# A nanobody on the strand face of ribosomal protein uS17

The surface this nanobody covers is a stretch of beta strands, with greasy side chains scattered among charged ones, and a short C-terminal tail alongside. It belongs to the small ribosomal subunit protein uS17, from candidate-phyla bacteria. Every structure here is modelled, and each effect on binding comes from a calculation rather than an experiment.

Target: MTEEIKRKSRRRLNGIVVSTAMQKTVVVRVDRRMPHPKYGKYFTVSKKYKVHDPEGVAKTGDMIEIEECRPLSKDKRWRYVSTVTPVNA

Starting nanobody: QVQLVESGGGLVQAGGSLRLSCAASGSVGSINAMGWYRQAPGKQRELVAVIFDDGSTFYADSVEGRSTISSDNAKNTVYLQLSSLKPEDTAVYYCNALSLYRSRGYDYESYWGQGTQVTVSS

In silico complex, binder last:
């Protein structure tokens, strides 16, 4: 609680779960579009994050929202927030 | 705004094959990934396969080795080839497109097709 107040600029990201092989941790791929500095067209930059999921809620293929947090372990600085529910038009 | 039109579902005998197609239209330049999900009666929706705009693919363990996702970018269409079909593959298959915008953070917008029924008889 107090740590969250001190880190007012906590980021939230959306990504796709690509691995659930680790206990209480999922690997999430997060993409963003960037203008290419040399060619002027947009390209995708991808990063994978280790995300804390102690309840084991996230499944491979889920689009989830994750939030930056204080380190929960050496390699985990993000936590599971919610799963985006698929909505048919 | 992205619209998805699915085709290729139907009834097939166990051990058979089926090719699903999903054509995207509208603001297709924003699409970052396209994929297939399925939902069997009484079960939660699950991933089958996804292909990203960099060409990388990801498959659920349940279909790895029995499915191939591919894309024809000139037609903005993705295909899912299913083989060695089992009765357990019976489900509604949904096409999904994820559009990536530079809004707050790394927000995706998700678009879904209406679903196509695949029924595998024993």
């Amino acid at each position: 609680m107090t740590e969250e107040i001190k880190r007012k600029s906590r980021r939230r990201l959306n990504g796709i779960v690509v691995s659930t092989a680790m206990q209480k941790t999922v690997v999430v791929r997060v993409d963003r579009r960037m203008p290419h500095p040399k060619y002027g067209k947009y390209f995708t930059v991808s990063k994978k994050y280790k995300v804390h999921d102690p309840e084991g809620v996230a499944k491979t293929g889920d689009m989830i929202e994750i939030e930056e947090c204080r380190p929960l372990s050496k390699d985990k600085r993000w936590r599971y927030v919610s799963t985006v529910t698929p909505v048919n038009a | 705004q992205v619209q998805l039109v699915e085709s290729g579902g139907g009834l097939v005998q166990a051990g058979g094959s089926l090719r699903l197609s999903c054509a995207a239209s509208g603001s297709v330049g924003s699409i970052n990934a396209m994929g297939w999900y399925r939902q069997a009666p009484g079960k939660q929706r699950e991933l089958v396969a996804v292909i990203f705009d960099d060409g990388s693919t990801f498959y659920a363990d349940s279909v790895e080795g029995r499915s191939t996702i591919s894309s024809d970018n000139a037609k903005n269409t993705v295909y899912l080839q299913l083989s060695s079909l089992k009765p357990e593959d019976t489900a509604v298959y949904y096409c999904n497109a994820l559009s990536l915008y530079r809004s707050r953070g790394y927000d995706y917008e998700s678009y879904w097709g209406q679903g196509t029924q695949v029924t595998v008889s024993s």

Numbering runs sequentially along each chain, with no antibody scheme. Substitutions are always in the nanobody, and each mutant is compared with the parent sequence, the best design so far.

## CDR1 and CDR2 on the strands

The nanobody's S30 hydrogen-bonds through its backbone to target R33, N32 bonds to target D31, F52 rests on target I16 and R29, and S56 bonds to that same arginine. What do S30R, N32R, F52R and S56T do to the strength of the complex? They weaken it greatly in the prediction, leaving no reliable pose. Adding arginines beside the target's own may cause repulsion.

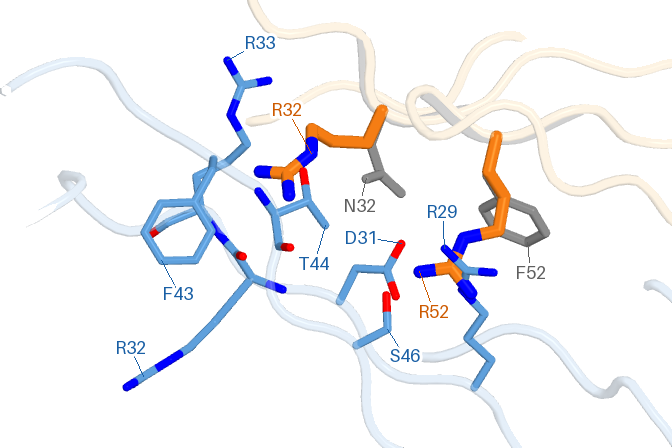
F52R and N32R on the parent's pose near target R29, D31 and R33, with old side chains gray, new ones orange and target residues blue. Throughout, dashed lines are the polar contacts of just the one model drawn; the description keeps to bonds found in a majority of the models.

N32R and D107N, replacing hydrogen-bond partners of target D31 and N14: keep or toss? Toss; predicted binding worsens, and the model settles on no convincing pose. Arginine could pair with D31 in principle, but its length and the nearby target R33 may work against it.

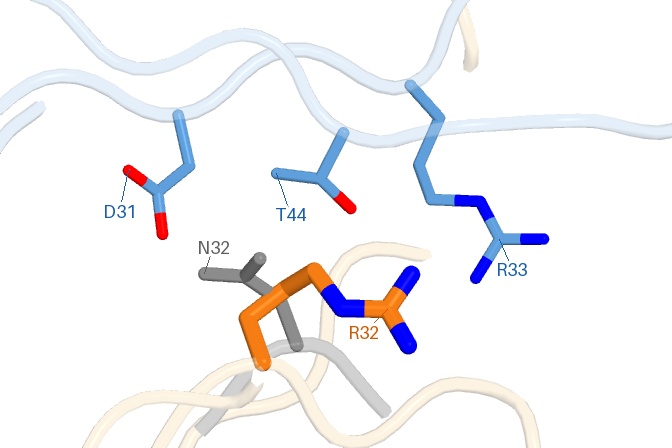
N32R beside target D31, R33 and T44.

F52 lies on target I16 and R29, and F58 on target V18. If we make F52W and F58V, do we lose affinity? No, we are predicted to gain it, and both enter the parent sequence. W52 keeps the old contacts and also reaches V18, which V58 still touches. Perhaps the smaller valine makes room for the broader ring. Elsewhere, L100 gains a backbone bond to target R33, while D53 loses its bond to target T44.

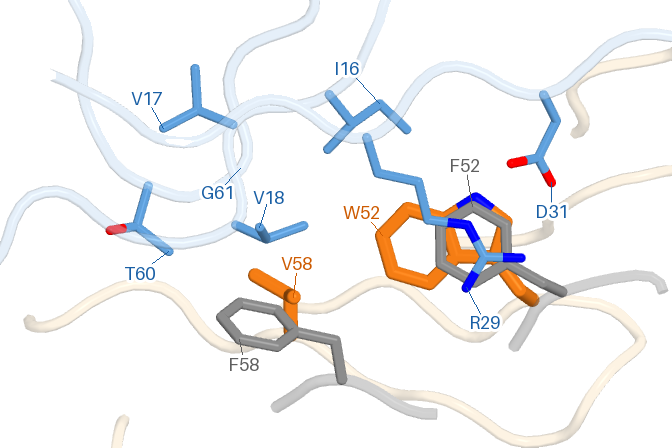
F52W and F58V over target I16, V18 and R29.

## CDR3 and its neighbours around target D31 to R33

G29 makes a backbone bond to target R33, N32 meets target D31, L98 sits on target I16 and M63, and G105 grazes target R32 and R33. Is combining G29I, N32S, L98P and G105S a gain or a loss? A loss, the model suggests. The pose shifts: I29 picks up target Y42, but S32 keeps only the hydrogen bond to D31 and P98 leaves I16. Other CDR3 contacts slip too, so proline may be distorting the loop.

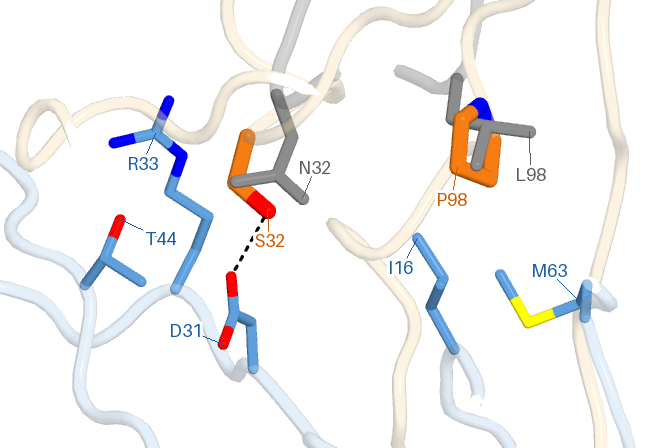
N32S and L98P near target I16, D31 and M63.

S56 bonds to target R29, while L100 lies along target D31, R32 and R33. Would you expect S56I and L100I to loosen the hold? Yes, the predicted hold loosens sharply. I56 has no hydroxyl to offer R29, and I100 loses R32 and the backbone bond to R33. Either change could be responsible.

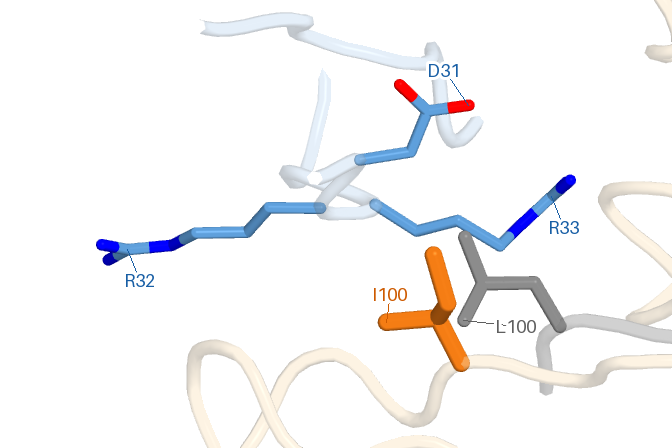
L100I against target D31, R32 and R33.

Y59 only brushes target T60, whereas Y106 packs against target L13, V30 and R32 and hydrogen-bonds to R32. What do Y59A and Y106M do to the complex? Nothing notable to its computed strength, so the parent stays. M106 still covers L13 and R32, suggesting that a long greasy chain can do much of the ring's job.

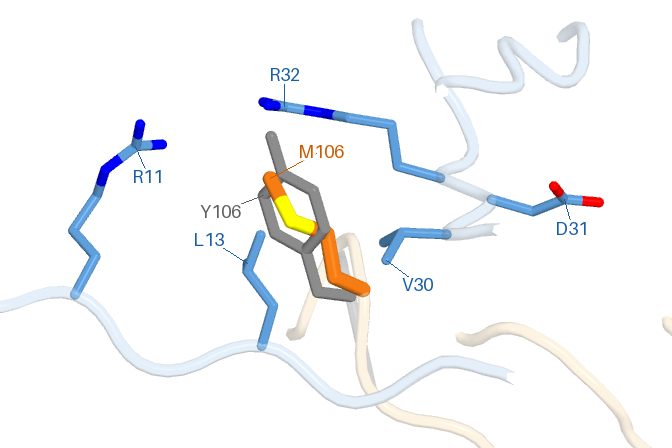
Y106M beside target L13, V30 and R32.

S56 bonds to target R29, Y59 and G105 hardly reach the target, and Y108 rests on target N14 and M63 while bonding to the backbone of target D31. S56A, Y59E, G105Q and Y108D: keep or toss? Toss; predicted binding is far worse, with no dependable pose. Plausible causes include removing the serine hydroxyl and putting an acid near D31.

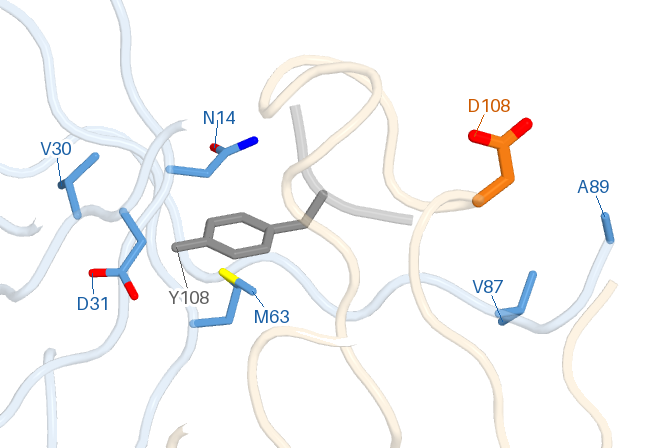
Y108D on the parent's pose, near target N14, D31 and M63.

L98 covers target I16 and M63, and L100 spans target D31 to R33. If we make L98W and L100A, do we lose affinity? No, modelled affinity is about level, and the parent stays. W98 keeps both partners, A100 scarcely makes contact, and D53 regains its bond to target T44. Either leucine 100 is dispensable or these changes offset its loss.

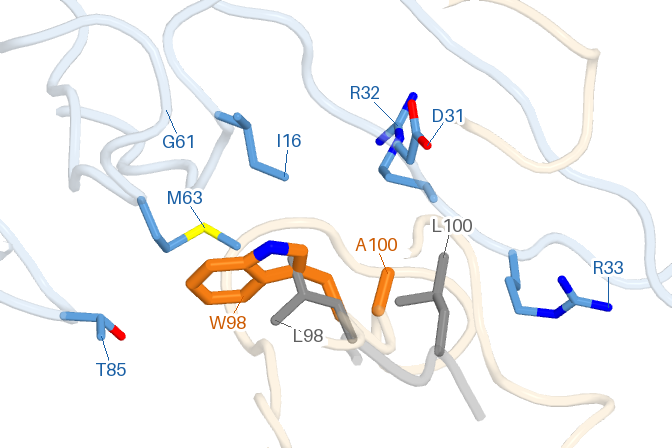
L98W and L100A near target I16, M63 and D31 to R33.

W52 touches target I16, V18 and R29, L98 touches target I16 and M63, and Y108 bonds to the target's D31 backbone. Do W52F, L98P and Y108F add up to a gain or a loss? Seemingly a loss in computed binding. F52 gives up V18, P98 gives up I16, and F108 lacks the hydroxyl for D31. L100 and R102 also shed contacts, so the blame cannot be assigned.

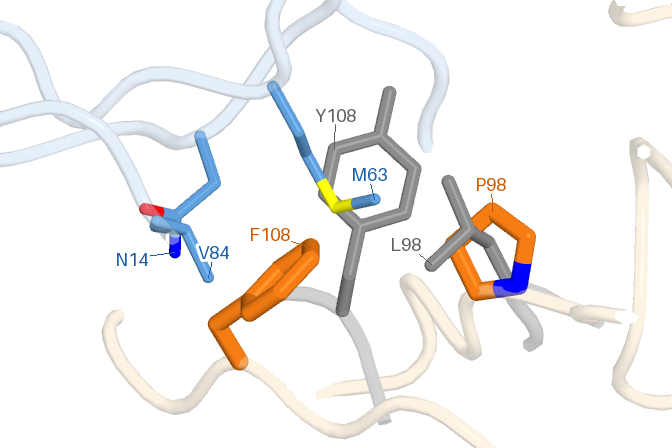
Y108F and L98P near target N14 and M63, with the parent laid onto the new pose.

L100 packs along target D31 to R33, and Y111 has no lasting contact. Would you expect L100S and Y111Q to loosen the hold? Yes, by a wide margin in the model. S100 bonds to the R33 backbone but loses the packing, while S56 releases target R29 and R102 leaves target Y42. Since alanine was tolerated alongside W98, small size alone may not explain this; Y111 could be supporting the loop.

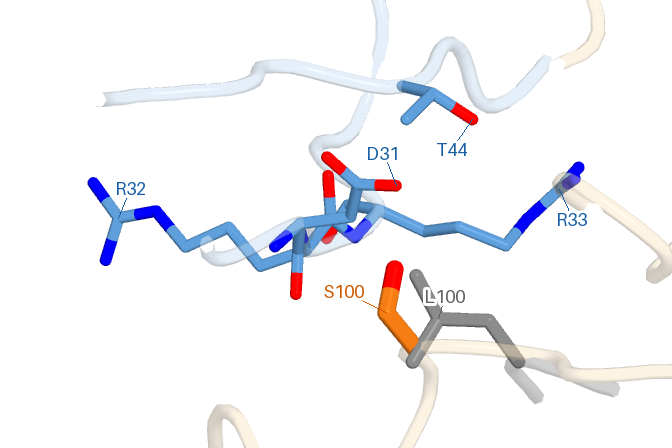
L100S beside target D31, R32 and R33.

W52 covers target I16, V18 and R29, R102 leans on target Y42, Y106 covers target L13, V30 and R32, and Y111 has no steady partner. What do W52M, R102Y, Y106A and Y111H do to the complex? They are predicted to weaken it severely, and no trustworthy pose emerges. Losing the bulk of W52 and Y106 together probably strips away too much packing.

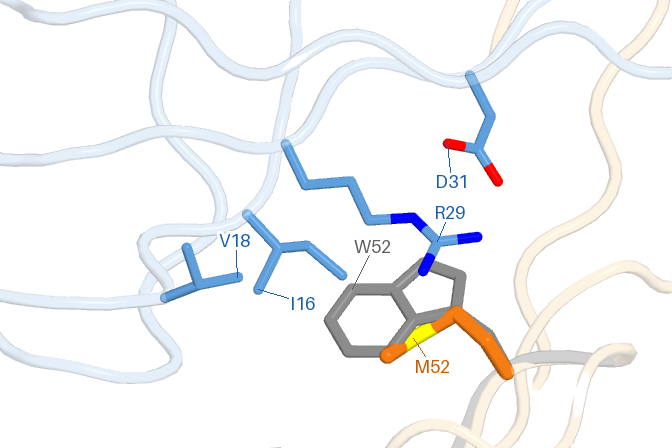
W52M on the parent's pose, over target I16, V18 and R29.

L98 meets target I16 and M63, L100 meets target D31 to R33, and Y101 skims R33. L98M, L100Y and Y101F: keep or toss? Toss; modelled binding declines. Y100 gains a hydrogen bond to D31 but leaves R32, M98 loses I16, and F101 makes no steady contact. The new bond apparently does not pay for the lost packing.

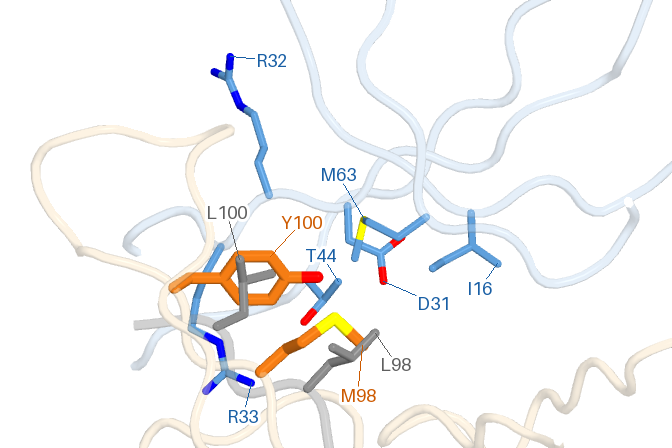
L100Y and L98M near target I16, M63 and D31 to R33.

## The target's tail and the adjoining strands

S56 bonds to target R29, Y101 skims target R33, E109 has no stable partner, and S110 just reaches target P86. If we make S56E, Y101P, E109Y and S110A, do we lose affinity? No, predicted affinity rises, and all four join the parent sequence.

E56 forms salt bridges with target R29 and K48. Y109 packs on target V87, A110 on P86 and Y111 on A89. The nanobody's backbone also pairs with the tail, Y108 with V87 and A110 with V87 and A89, much as adjacent strands do. P101 still only skims R33. Charge pairing and the tail contacts could both contribute, outweighing L100's lost backbone bond and Y108's departure from target N14.

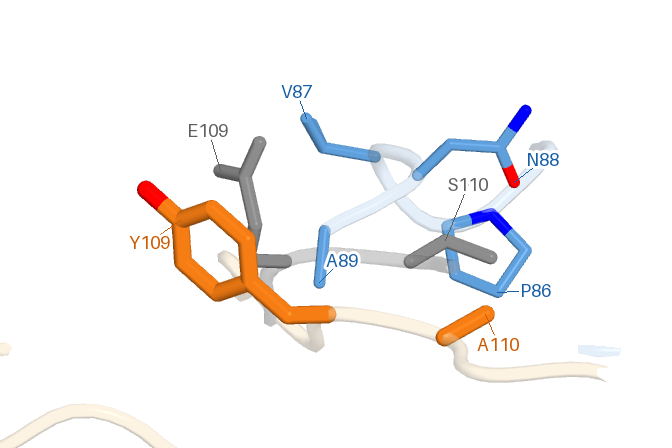
S110A and E109Y along target P86, V87, N88 and A89.

W52 lies on target I16, V18 and R29, R102 touches target Y42, and neither D53 nor R104 holds a steady contact. Are W52F, D53S, R102P and R104G a gain or a loss? Seemingly a wash in the calculation, so the parent stays. F52 loses V18, P102 keeps Y42, and D107 bonds to target N14. Tryptophan thus looks replaceable by phenylalanine, at least in this company.

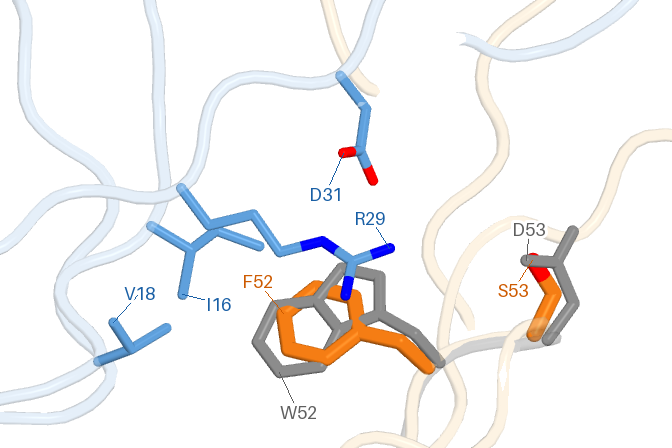
W52F and D53S near target I16, V18 and R29.

Y59 brushes target T60, L100 spans target D31 to R33, Y106 now rests just on target L13, and Y109 on target V87. Would you expect Y59W, L100W, Y106W and Y109F to loosen the hold? Yes, the computed hold is looser. W106 adds target V30 and R32, but W100 keeps only D31, F109 leaves the tail, and the backbone bonds to V87 vanish. The larger rings may push CDR3 out of register.

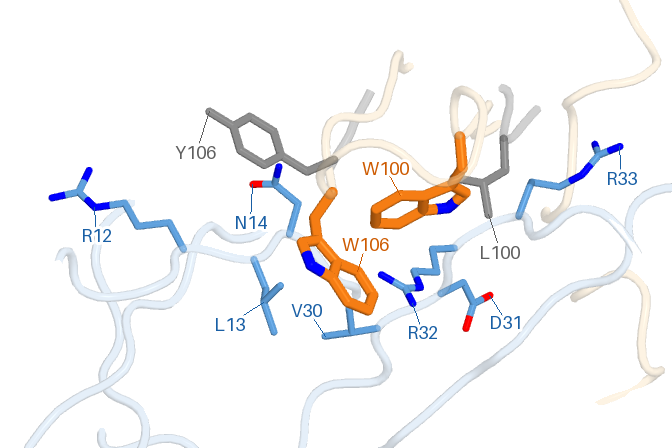
Y106W and L100W near target L13 and V30 to R33.

L100 lines target D31 to R33, while Y108 links the target's D31 backbone, M63 and V87. What do L100V and Y108R do to the complex? They weaken it, according to the model. V100 keeps all of leucine's partners, but R108 finds none, and Y109 and A110 lose their hold on V87. That points to position 108 as the likelier cause.

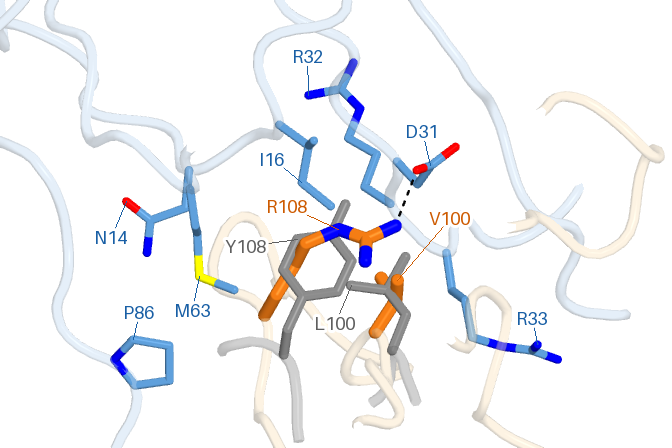
L100V and Y108R near target D31 to R33, M63 and P86.

Y108 makes those same links, and Y109 rests on target V87. Y108T and Y109F: keep or toss? Toss; binding is expected to worsen. F109 stays on V87, while T108 keeps target M63 but loses the bonds to D31 and V87. Threonine's hydroxyl probably cannot reach as far as tyrosine's.

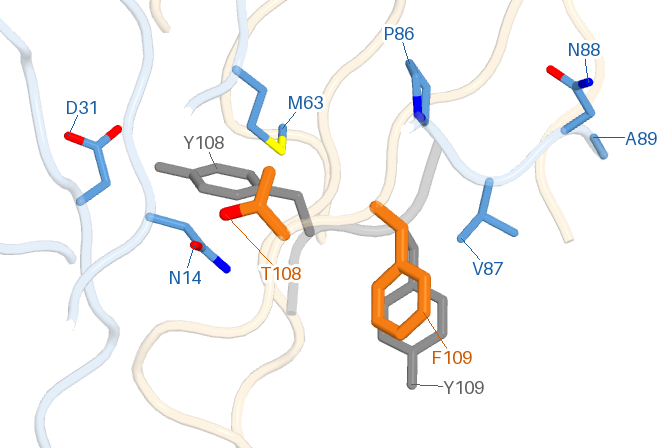
Y108T and Y109F near target D31, M63 and V87.

## The loop edges near target R33 and Y42

V28 and R104 have no persistent contacts, and D107 only grazes target N14. If we make V28T, R104G and D107G, do we lose affinity? No, the model predicts a gain, and all three pass into the parent sequence. The contacts do not explain it: G104 merely brushes target R33 and Y42, R102 loses its packing on Y42, and Y108 loses its backbone bond to target V87. Glycines might let CDR3 bend more comfortably.

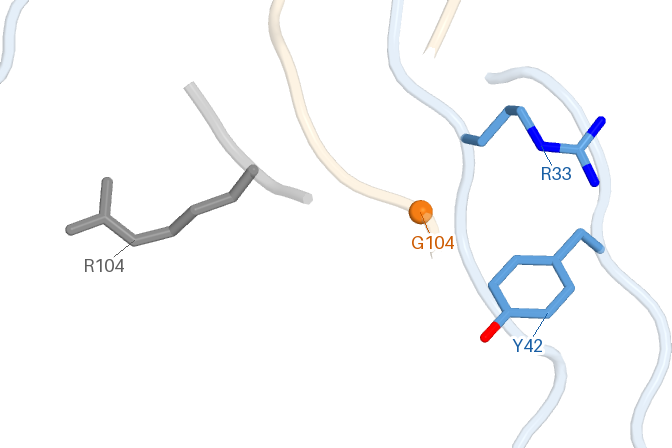
R104G near target R33 and Y42, with the parent laid onto the new pose.

G29 now has no steady partner, and R102 lightly touches target R33 and Y42. Are G29S and R102P a gain or a loss? Neither, as far as the prediction goes, and the parent stays. S29 skims R33 and P102 makes a backbone bond to it. As before, the arginine side chain at 102 seems to add little.

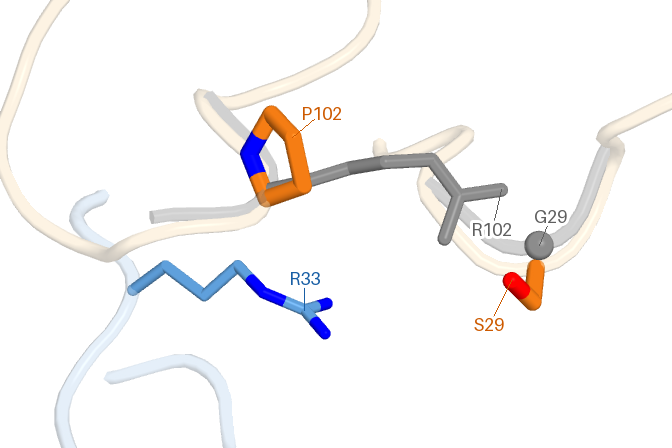
R102P and G29S beside target R33.

## The whole interface

The best design carries V28T, F52W, S56E, F58V, Y101P, R104G, D107G, E109Y and S110A. Its predicted binding is far better than the start's, though the modelled interface is only moderately certain.

Final nanobody: QVQLVESGGGLVQAGGSLRLSCAASGSTGSINAMGWYRQAPGKQRELVAVIWDDGETVYADSVEGRSTISSDNAKNTVYLQLSSLKPEDTAVYYCNALSLPRSGGYGYYAYWGQGTQVTVSS

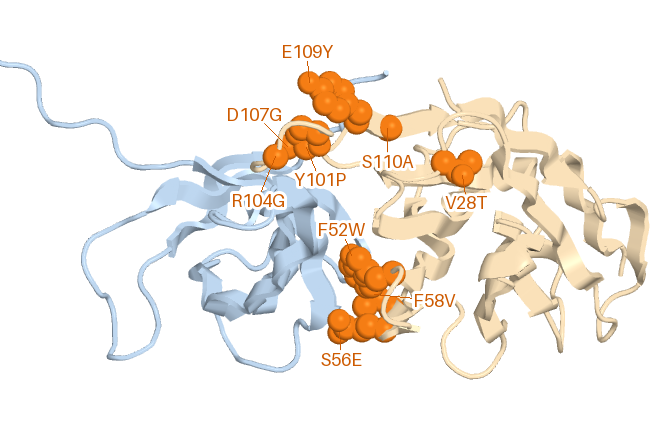
The final complex, with the target pale blue, the nanobody pale orange and side chains that differ from the start as orange spheres.

What does uS17 want from a binder? On the strands, the predictions favor an aromatic at nanobody position 52 over target I16, V18 and R29, with tryptophan beside V58 in the best design. They favor acids at 54 and 56 facing target R29, with E56 also reaching K48, and they keep N32 against target D31.

In CDR3, they favor sizeable hydrophobic residues at 98, on target M63, and at 106, on target L13 and R32. Leucine suits 100, along target D31 to R33. Tyrosine at 108 bridges M63 and the D31 backbone, and every mutant replacing it fares worse. Y109, A110 and Y111 lie along the tail, with A110 supplying backbone bonds, and glycine is welcome at 104 and 107.

The predictions argue against arginine at 32, nonpolar residues at 56, proline at 98, large rings at 100 and polar replacements for Y111. Each was tried only alongside other substitutions, so these warnings remain inferences.